# Designing a minibinder against an autophagy-related protein

How can a small protein cover a surface where oily and aromatic side chains lie among charged ones? It has to bury the nonpolar patches without stranding charges away from water. That is the problem this eukaryotic autophagy-related protein poses for a 70-residue minibinder. All structures and binding outcomes here are computer predictions, not measurements.

Target sequence: MAKSSFKMEHTLERRQAEASHIREKYPDRIPVIVERAEKSGVPEIDKKKYLVPADLTVGQFVYVVRKRIKLGPEKAIFIFVKNILPPTASMMSVIYEEYKDEDGFLYMTYSGENTFGF

Starting binder: QEEEEEEKERLRAIIERTIQRLAKIDPEEAEILMRALRRYFGRNIIVLRNFLIAVEQALAAPKKPVEAYD

The predicted pose of the binder on its target:
Amino acid sequence: MAKSSFKMEHTLERRQAEASHIREKYPDRIPVIVERAEKSGVPEIDKKKYLVPADLTVGQFVYVVRKRIKLGPEKAIFIFVKNILPPTASMMSVIYEEYKDEDGFLYMTYSGENTFGF
Amino acid sequence: QEEEEEEKERLRAIIERTIQRLAKIDPEEAEILMRALRRYFGRNIIVLRNFLIAVEQALAAPKKPVEAYD
């Protein structure tokens, strides 16, 4: 079971306060934490915190992550929420309401393998 | 083996057509992807499938900024 480094480095109280502030200040944005899966074979991302438009699709967000890690088009990337591979056509707002953490962030993990969590 | 080569040619054609569509809205990205396709010409079918996914993702690229922060 992979642990989020963001959760390990910050108390629940601080995480809740940050997410609450973002949602109040930017109600049309989703606060997302993006982290690399262990043994993923893809580059580390340079920033883990994202403010994502509510009407962005999962597929569009995957493109954003691909560009930030500078992954070549010949390589696969998969982005998971709670070990589930969400449909690429899903809106991020729908994913947020279903899978948001108790702290108010949506946690997503990316990997070069489609076997995350097994 | 001959069936796999036929599928590769089919995939290359689809990838090229998809890059041509991208060129109408993001010509710089289309040029980058076309150069990459030529670099990986003749590669195995898995590489070509990944390539198609990447090109289709580029077509879907967001119009609104996605802000990475602290």
């Amino acid at each position: 079971m992979a642990k989020s480094s963001f959760k390990m480095e910050h108390t629940l109280e601080r995480r809740q306060a940050e997410a609450s502030h973002i949602r109040e200040k930017y109600p049309d944005r989703i606060p997302v934490i993006v982290e690399r899966a262990e043994k993923s074979g893809v580059p580390e991302i340079d920033k883990k915190k994202y403010l994502v438009p509510a009407d962005l699709t999962v597929g569009q967000f995957v493109y954003v992550v691909r560009k930030r890690i500078k992954l070549g088009p010949e390589k696969a990337i998969f982005i998971f929420v709670k070990n589930i591979l969400p449909p690429t056509a899903s809106m991020m707002s729908v994913i947020y309401e279903e899978y948001k953490d108790e702290d108010g962030f949506l946690y997503m993990t990316y990997s070069g393998e489609n076997t995350f969590g097994f | 083996q001959e069936e796999e080569e036929e599928e590769k040619e089919r995939l290359r054609a689809i990838i090229e057509r998809t890059i041509q569509r991208l060129a109408k809205i993001d010509p710089e990205e289309a040029e980058i992807l076309m150069r990459a396709l030529r670099r990986y010409f003749g590669r195995n079918i898995i590489v070509l499938r990944n390539f198609l996914i990447a090109v289709e993702q580029a077509l879907a690229a967001p119009k609104k900024p996605v802000e990475a922060y602290d």

Initially, the binder's second and third helices meet the target around P73 and E74, while its tail runs along the target strand containing K49 to P53. Each variant is compared with the parent sequence, the best design up to that point. Mutations are always in the binder.

## D70→Q

Is predicted binding diminished in the D70→Q variant? No, it is essentially undiminished, and the parent sequence stays. The terminal aspartate only grazes target K49, and glutamine grazes K47 and K49, so the charge seems to contribute little.

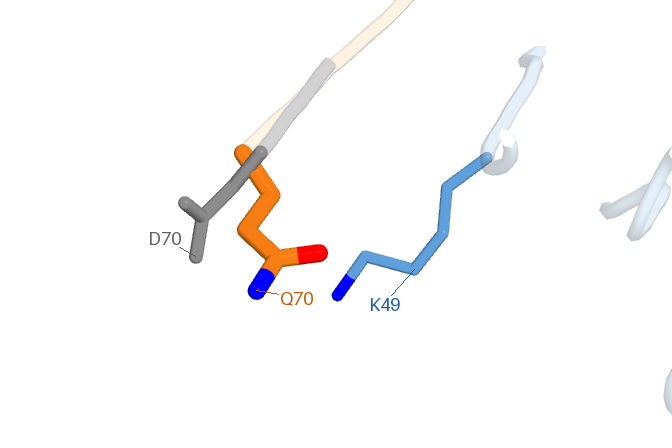
D70→Q beside target K49, with the old side chain gray, the new one orange and target residues blue. These views use one predicted model apiece and draw its polar contacts as dashes; only those that persist from model to model count as bonds in the text.

## V66→M

Suppose V66→M were present. Would the predicted binding be poorer? Yes, poorer, so valine stays. This tail residue nestles among target Y50, L56, F61 and V64, whereas the methionine variant cannot be placed reliably. The hydrophobic pocket probably suits a short, branched side chain better than a long one.

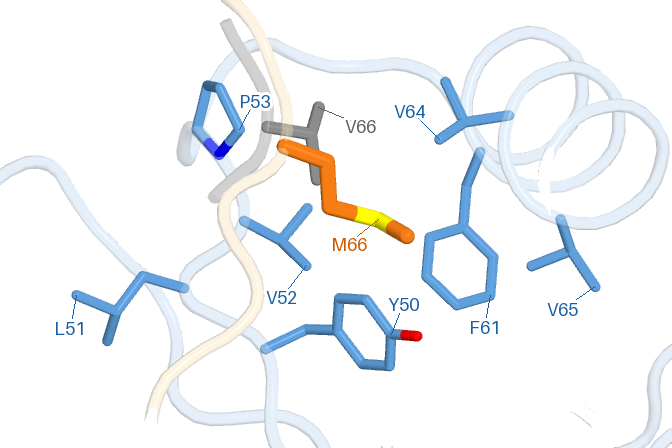
V66→M among target residues including Y50, F61 and V64.

## Q57→V and V66→F

I can only afford variants predicted to improve binding. Does Q57→V with V66→F qualify? It doesn't; predicted binding goes down, with no dependable pose. Valine cannot make the hydrogen bond from Q57, in the third helix, to target R66, and phenylalanine may crowd the tail's pocket. Either could be responsible.

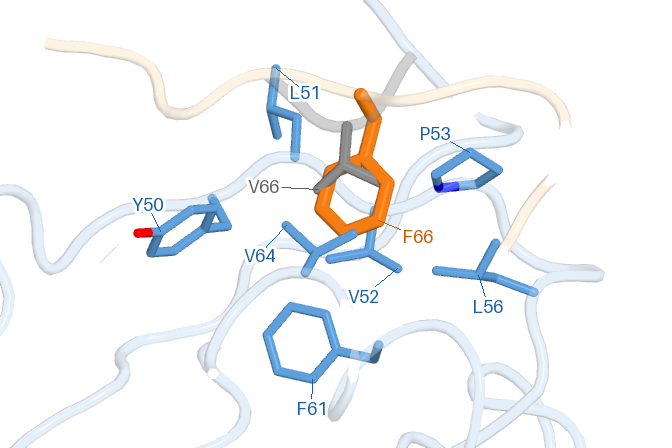
V66→F near target Y50, L56, F61 and V64.

## V47→I and A61→L

Do V47→I and A61→L render the binder less effective in the model? Yes, less effective, and both are dropped. Binder V47, in the third helix, rests against target E74, and A61, in the tail, against Y63. Both mutations add nonpolar bulk, but the uncertain structure cannot show which matters.

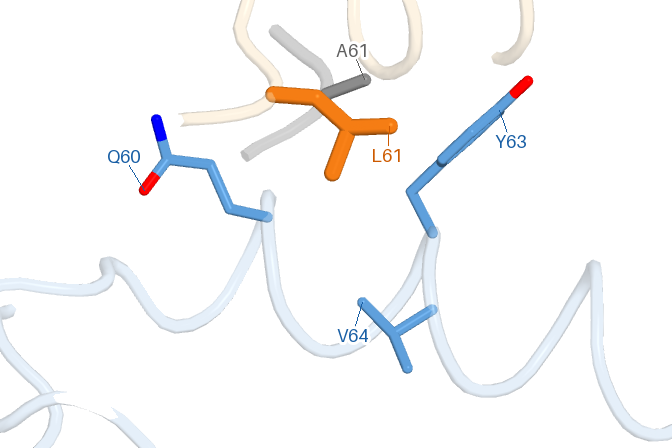
A61→L near target Q60, Y63 and V64.

## R17→E and F41→K

Is computed binding diminished by R17→E with F41→K? No, it is about the same, and the parent sequence stands. Neither position, one in the first helix and one in a loop, touches the target consistently before or after, which may explain the tolerance.

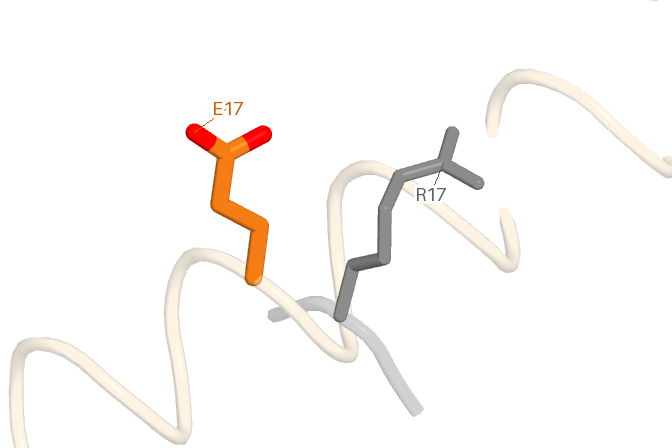
R17→E, with no target residue close enough to draw.

## A36→K

Suppose the binder carried A36→K. Would it be expected to bind more poorly? No, better, and this becomes the parent sequence. Alanine in the second helix only brushes target P73; lysine reaches E74, lying against it and forming a salt bridge. Binder E29 also gains contact with target P73, and binder Q57 with A76, suggesting that the helices settle more closely.

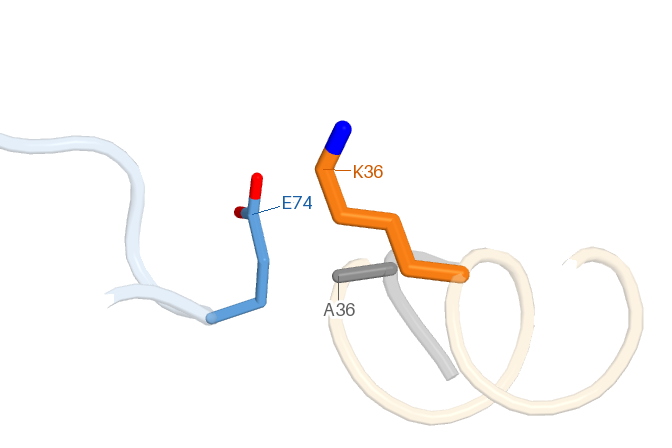
A36→K beside target E74, with the old binder laid onto the new pose.

## F51→N and A60→N

With funds only for predicted improvements, does F51→N with A60→N qualify? It doesn't; predicted binding falls sharply, and no trustworthy pose emerges. F51, in the third helix, lies against target E74, while A60, in the tail, skims G59, Q60 and Y63. Losing the aromatic surface or crowding the alanine's position could each explain it.

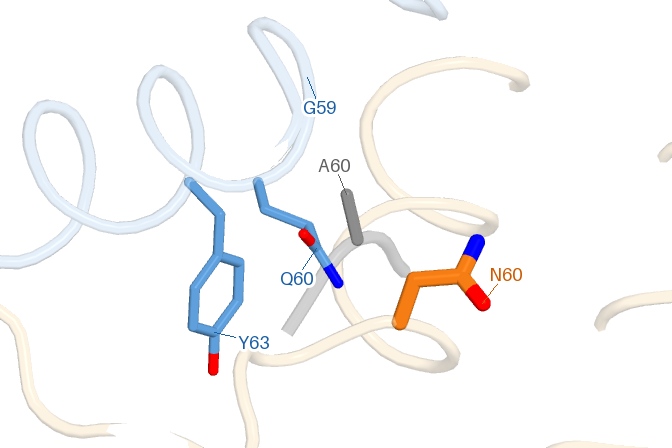
A60→N near target G59, Q60 and Y63.

## P62→Y and V66→L

Do P62→Y and V66→L make the modelled binder less effective? Yes, far less, leaving its placement unresolved. Binder P62 contacts target Q60, Y63 and V64, and its ring may hold the tail in shape. Tyrosine removes that constraint while leucine enlarges the side chain in the V66 pocket, so the causes cannot be separated.

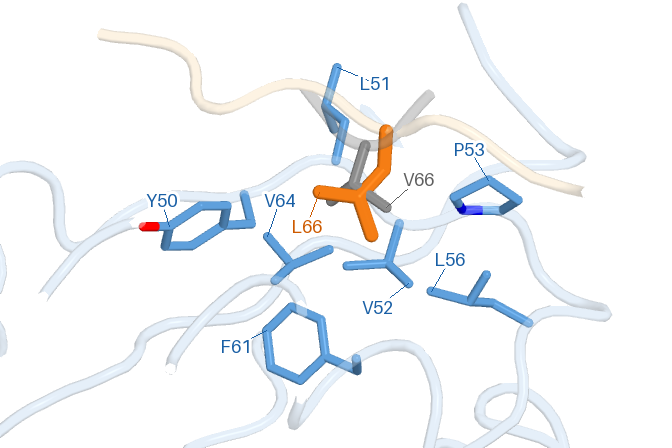
V66→L near target Y50, L56, F61 and V64.

## I53→L

Is expected binding diminished in the I53→L variant? Yes, diminished, so isoleucine stays. From the third helix it presses against target A76 and F78, while leucine yields no reliable complex. The two are isomers, so shape probably matters here as well as hydrophobicity.

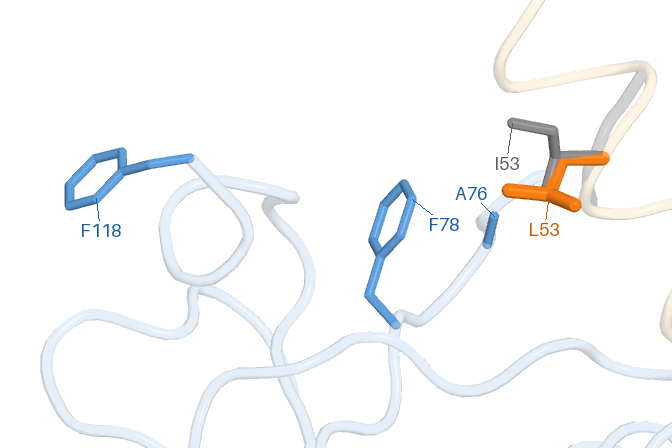
I53→L near target A76, F78 and F118.

## N50→I

Suppose N50→I were present. Would predicted binding suffer? No, it is about as good as before, and the parent sequence is unchanged. Asparagine in the third helix lightly touches target E74, A76 and F78; isoleucine just reaches A76. Apparently too little is buried for the added hydrophobicity to pay.

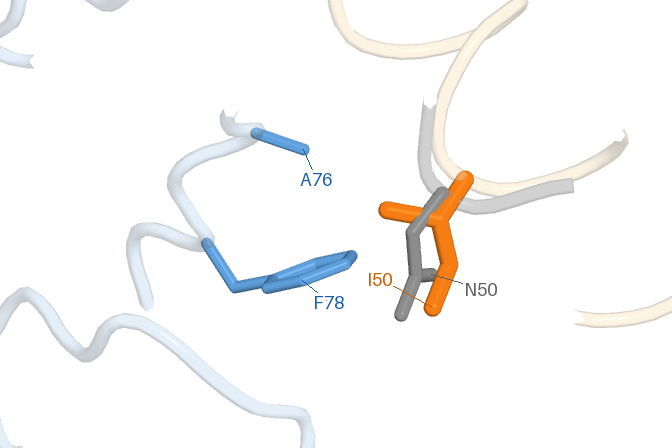
N50→I near target A76 and F78.

## F51→H and A54→K

My budget covers only predicted gains. Does F51→H with A54→K qualify? It doesn't; computed binding drops steeply, without a credible pose. Histidine offers target E74 a smaller, more polar ring. Binder A54, a helical turn along, fits against target E74, K75 and A76, where lysine may lack room. Neither effect is isolated.

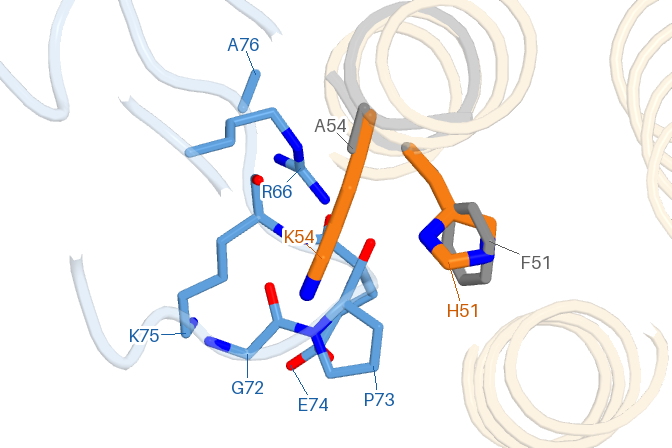
A54→K and F51→H near target P73, E74, K75 and A76, with the variant laid onto the earlier pose.

## D70→E

Does D70→E render the binder less effective in the prediction? No, about equally effective, and aspartate stays. Where aspartate skims target K47 and K49, the longer glutamate forms a salt bridge with K47 and a backbone hydrogen bond to K49. However, binder K64 loses contact with target P53, and binder V66 with F61, perhaps cancelling the gain.

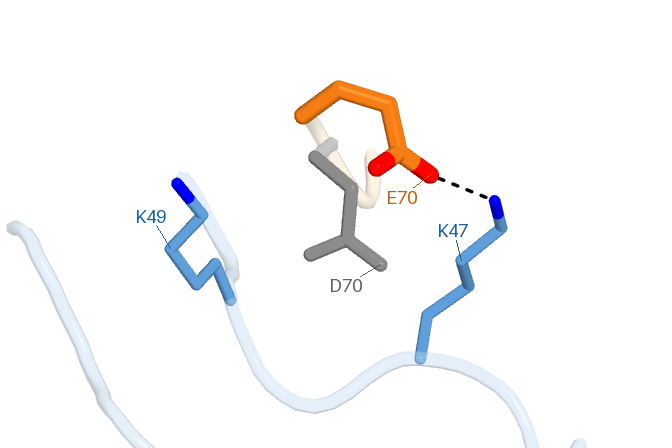
D70→E beside target K47 and K49.

## N50→I and A61→R

Is predicted binding diminished by N50→I with A61→R? No, it is enhanced, and both enter the parent sequence. I50 makes only glancing contact with target A76 and F118. R61 lies against target Y63, as alanine did, but offers a long, positively charged side chain that suits an aromatic ring. Since N50→I alone changed little, arginine probably drives the gain, though the two may cooperate.

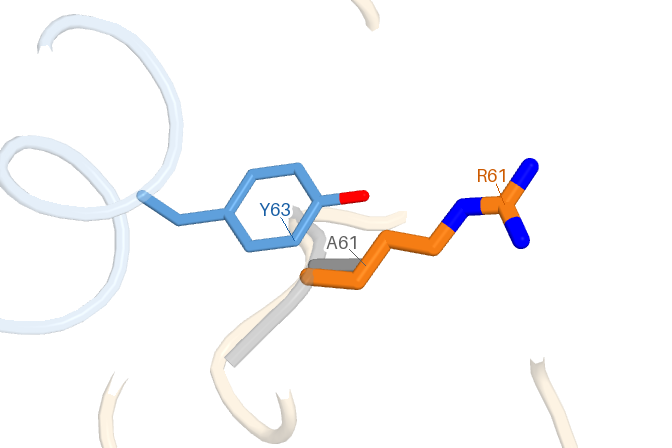
A61→R beside target Y63.

## A60→R

Suppose A60→R were added. Would the model show a poorer binder? Yes, a far poorer one, and alanine stays. It sits just off target G59, Q60 and Y63, whereas the arginine variant finds no convincing pose. This position probably lacks room for larger side chains, which would also fit the asparagine result.

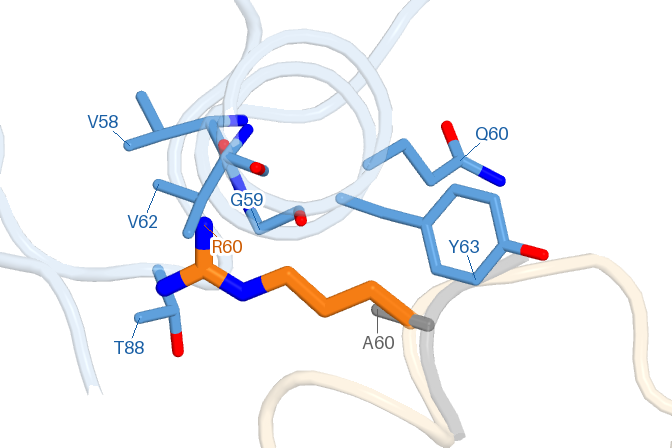
A60→R near target G59, Q60 and Y63, with the variant laid onto the earlier pose.

## E29→K and I53→F

I can pay only for predicted improvements. Does E29→K with I53→F qualify? It doesn't; expected binding plunges, and the pose becomes uncertain. E29, in the second helix, forms a salt bridge with target K67 and touches P73, so lysine could bring like charges together. Phenylalanine may also overfill the space I53 occupies against target A76, F78 and F118. Either could account for the loss.

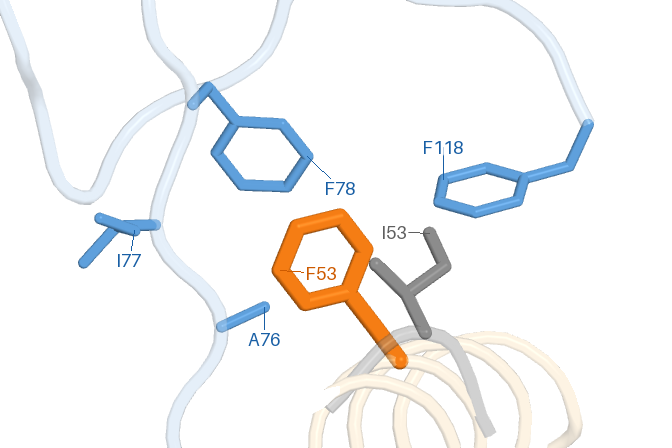
I53→F near target A76, F78 and F118, with the variant laid onto the earlier pose.

## E29→A

Does E29→A render the binder less effective in the model? No, more effective, and it joins the parent sequence. Alanine keeps the contact with target P73 but gives up the salt bridge to K67, and binder K36 loses its bridge to target E74. The contacts do not explain the gain, though alanine favors helices and is cheaper than glutamate to shield from water.

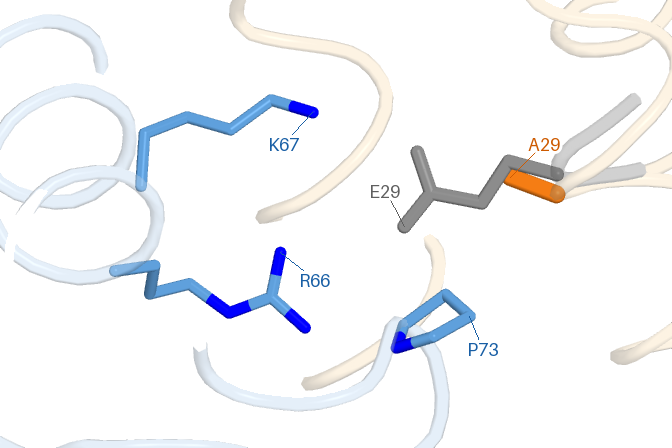
E29→A near target R66, K67 and P73.

## R17→A and A58→N

Is computed binding diminished by R17→A with A58→N? No, it is enhanced, and both are kept. Position 17 has no lasting target contact either way. A58, in the third helix, only grazes target Y63 and R66, while asparagine rests against P73 and hydrogen-bonds to its backbone. That bond is a plausible cause, but neither mutation is tested alone.

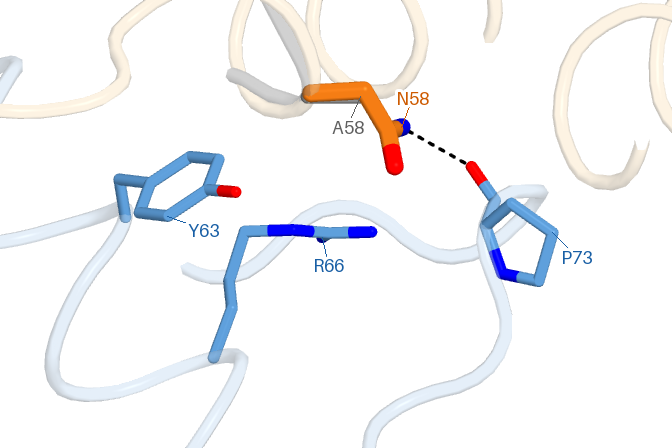
A58→N near target Y63, R66 and P73.

## What this target wants from a binder

The best design carries R17→A, E29→A, A36→K, N50→I, A58→N and A61→R. Its modelled interface is confident, and it is predicted to bind far better than the starting binder.

Final binder: QEEEEEEKERLRAIIEATIQRLAKIDPEAAEILMRKLRRYFGRNIIVLRIFLIAVEQNLARPKKPVEAYD

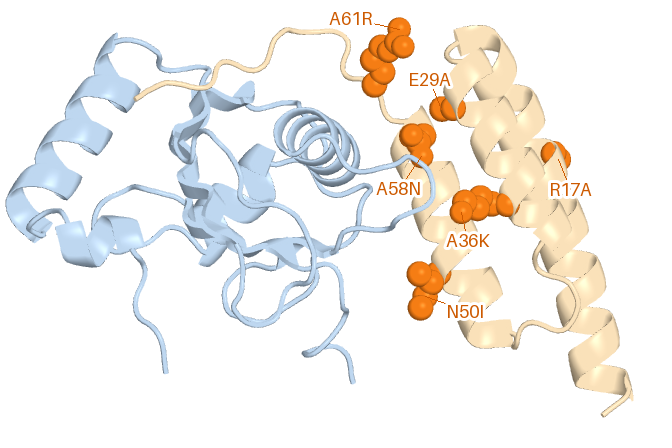
The whole final complex, with the target pale blue, the binder pale orange and side chains that differ from the start as orange spheres.

In the tail, the predictions favor compact valine at binder position 66, against target V52, L56 and V64. They favor a small residue at 60 and, probably, arginine at 61, which now hydrogen-bonds to target Y63. Binder P62 also meets Y63, and binder K64 pairs with target D55. Binder E67 and Y69 make backbone hydrogen bonds with target L51 and K49, and Y69 also contacts target I22 and hydrogen-bonds to E18, although positions 64, 67 and 69 are never varied.

In the helices, the predictions favor covering the target's P73 to F78 stretch with alanine at 29, lysine at 36 and isoleucine at 53. With less certainty, they support keeping aromatic F51, small A54, and the hydrogen-bonding amides Q57 and N58.

The modelled results argue against longer side chains at 60 or 66, reshaping I53, and, more tentatively, polar replacements for F51 or a positive charge at 29. Salt bridges alone are a poor guide: adding one at the tail's tip leaves predicted binding flat, while a variant that loses them at 29 and 36 is predicted to bind better.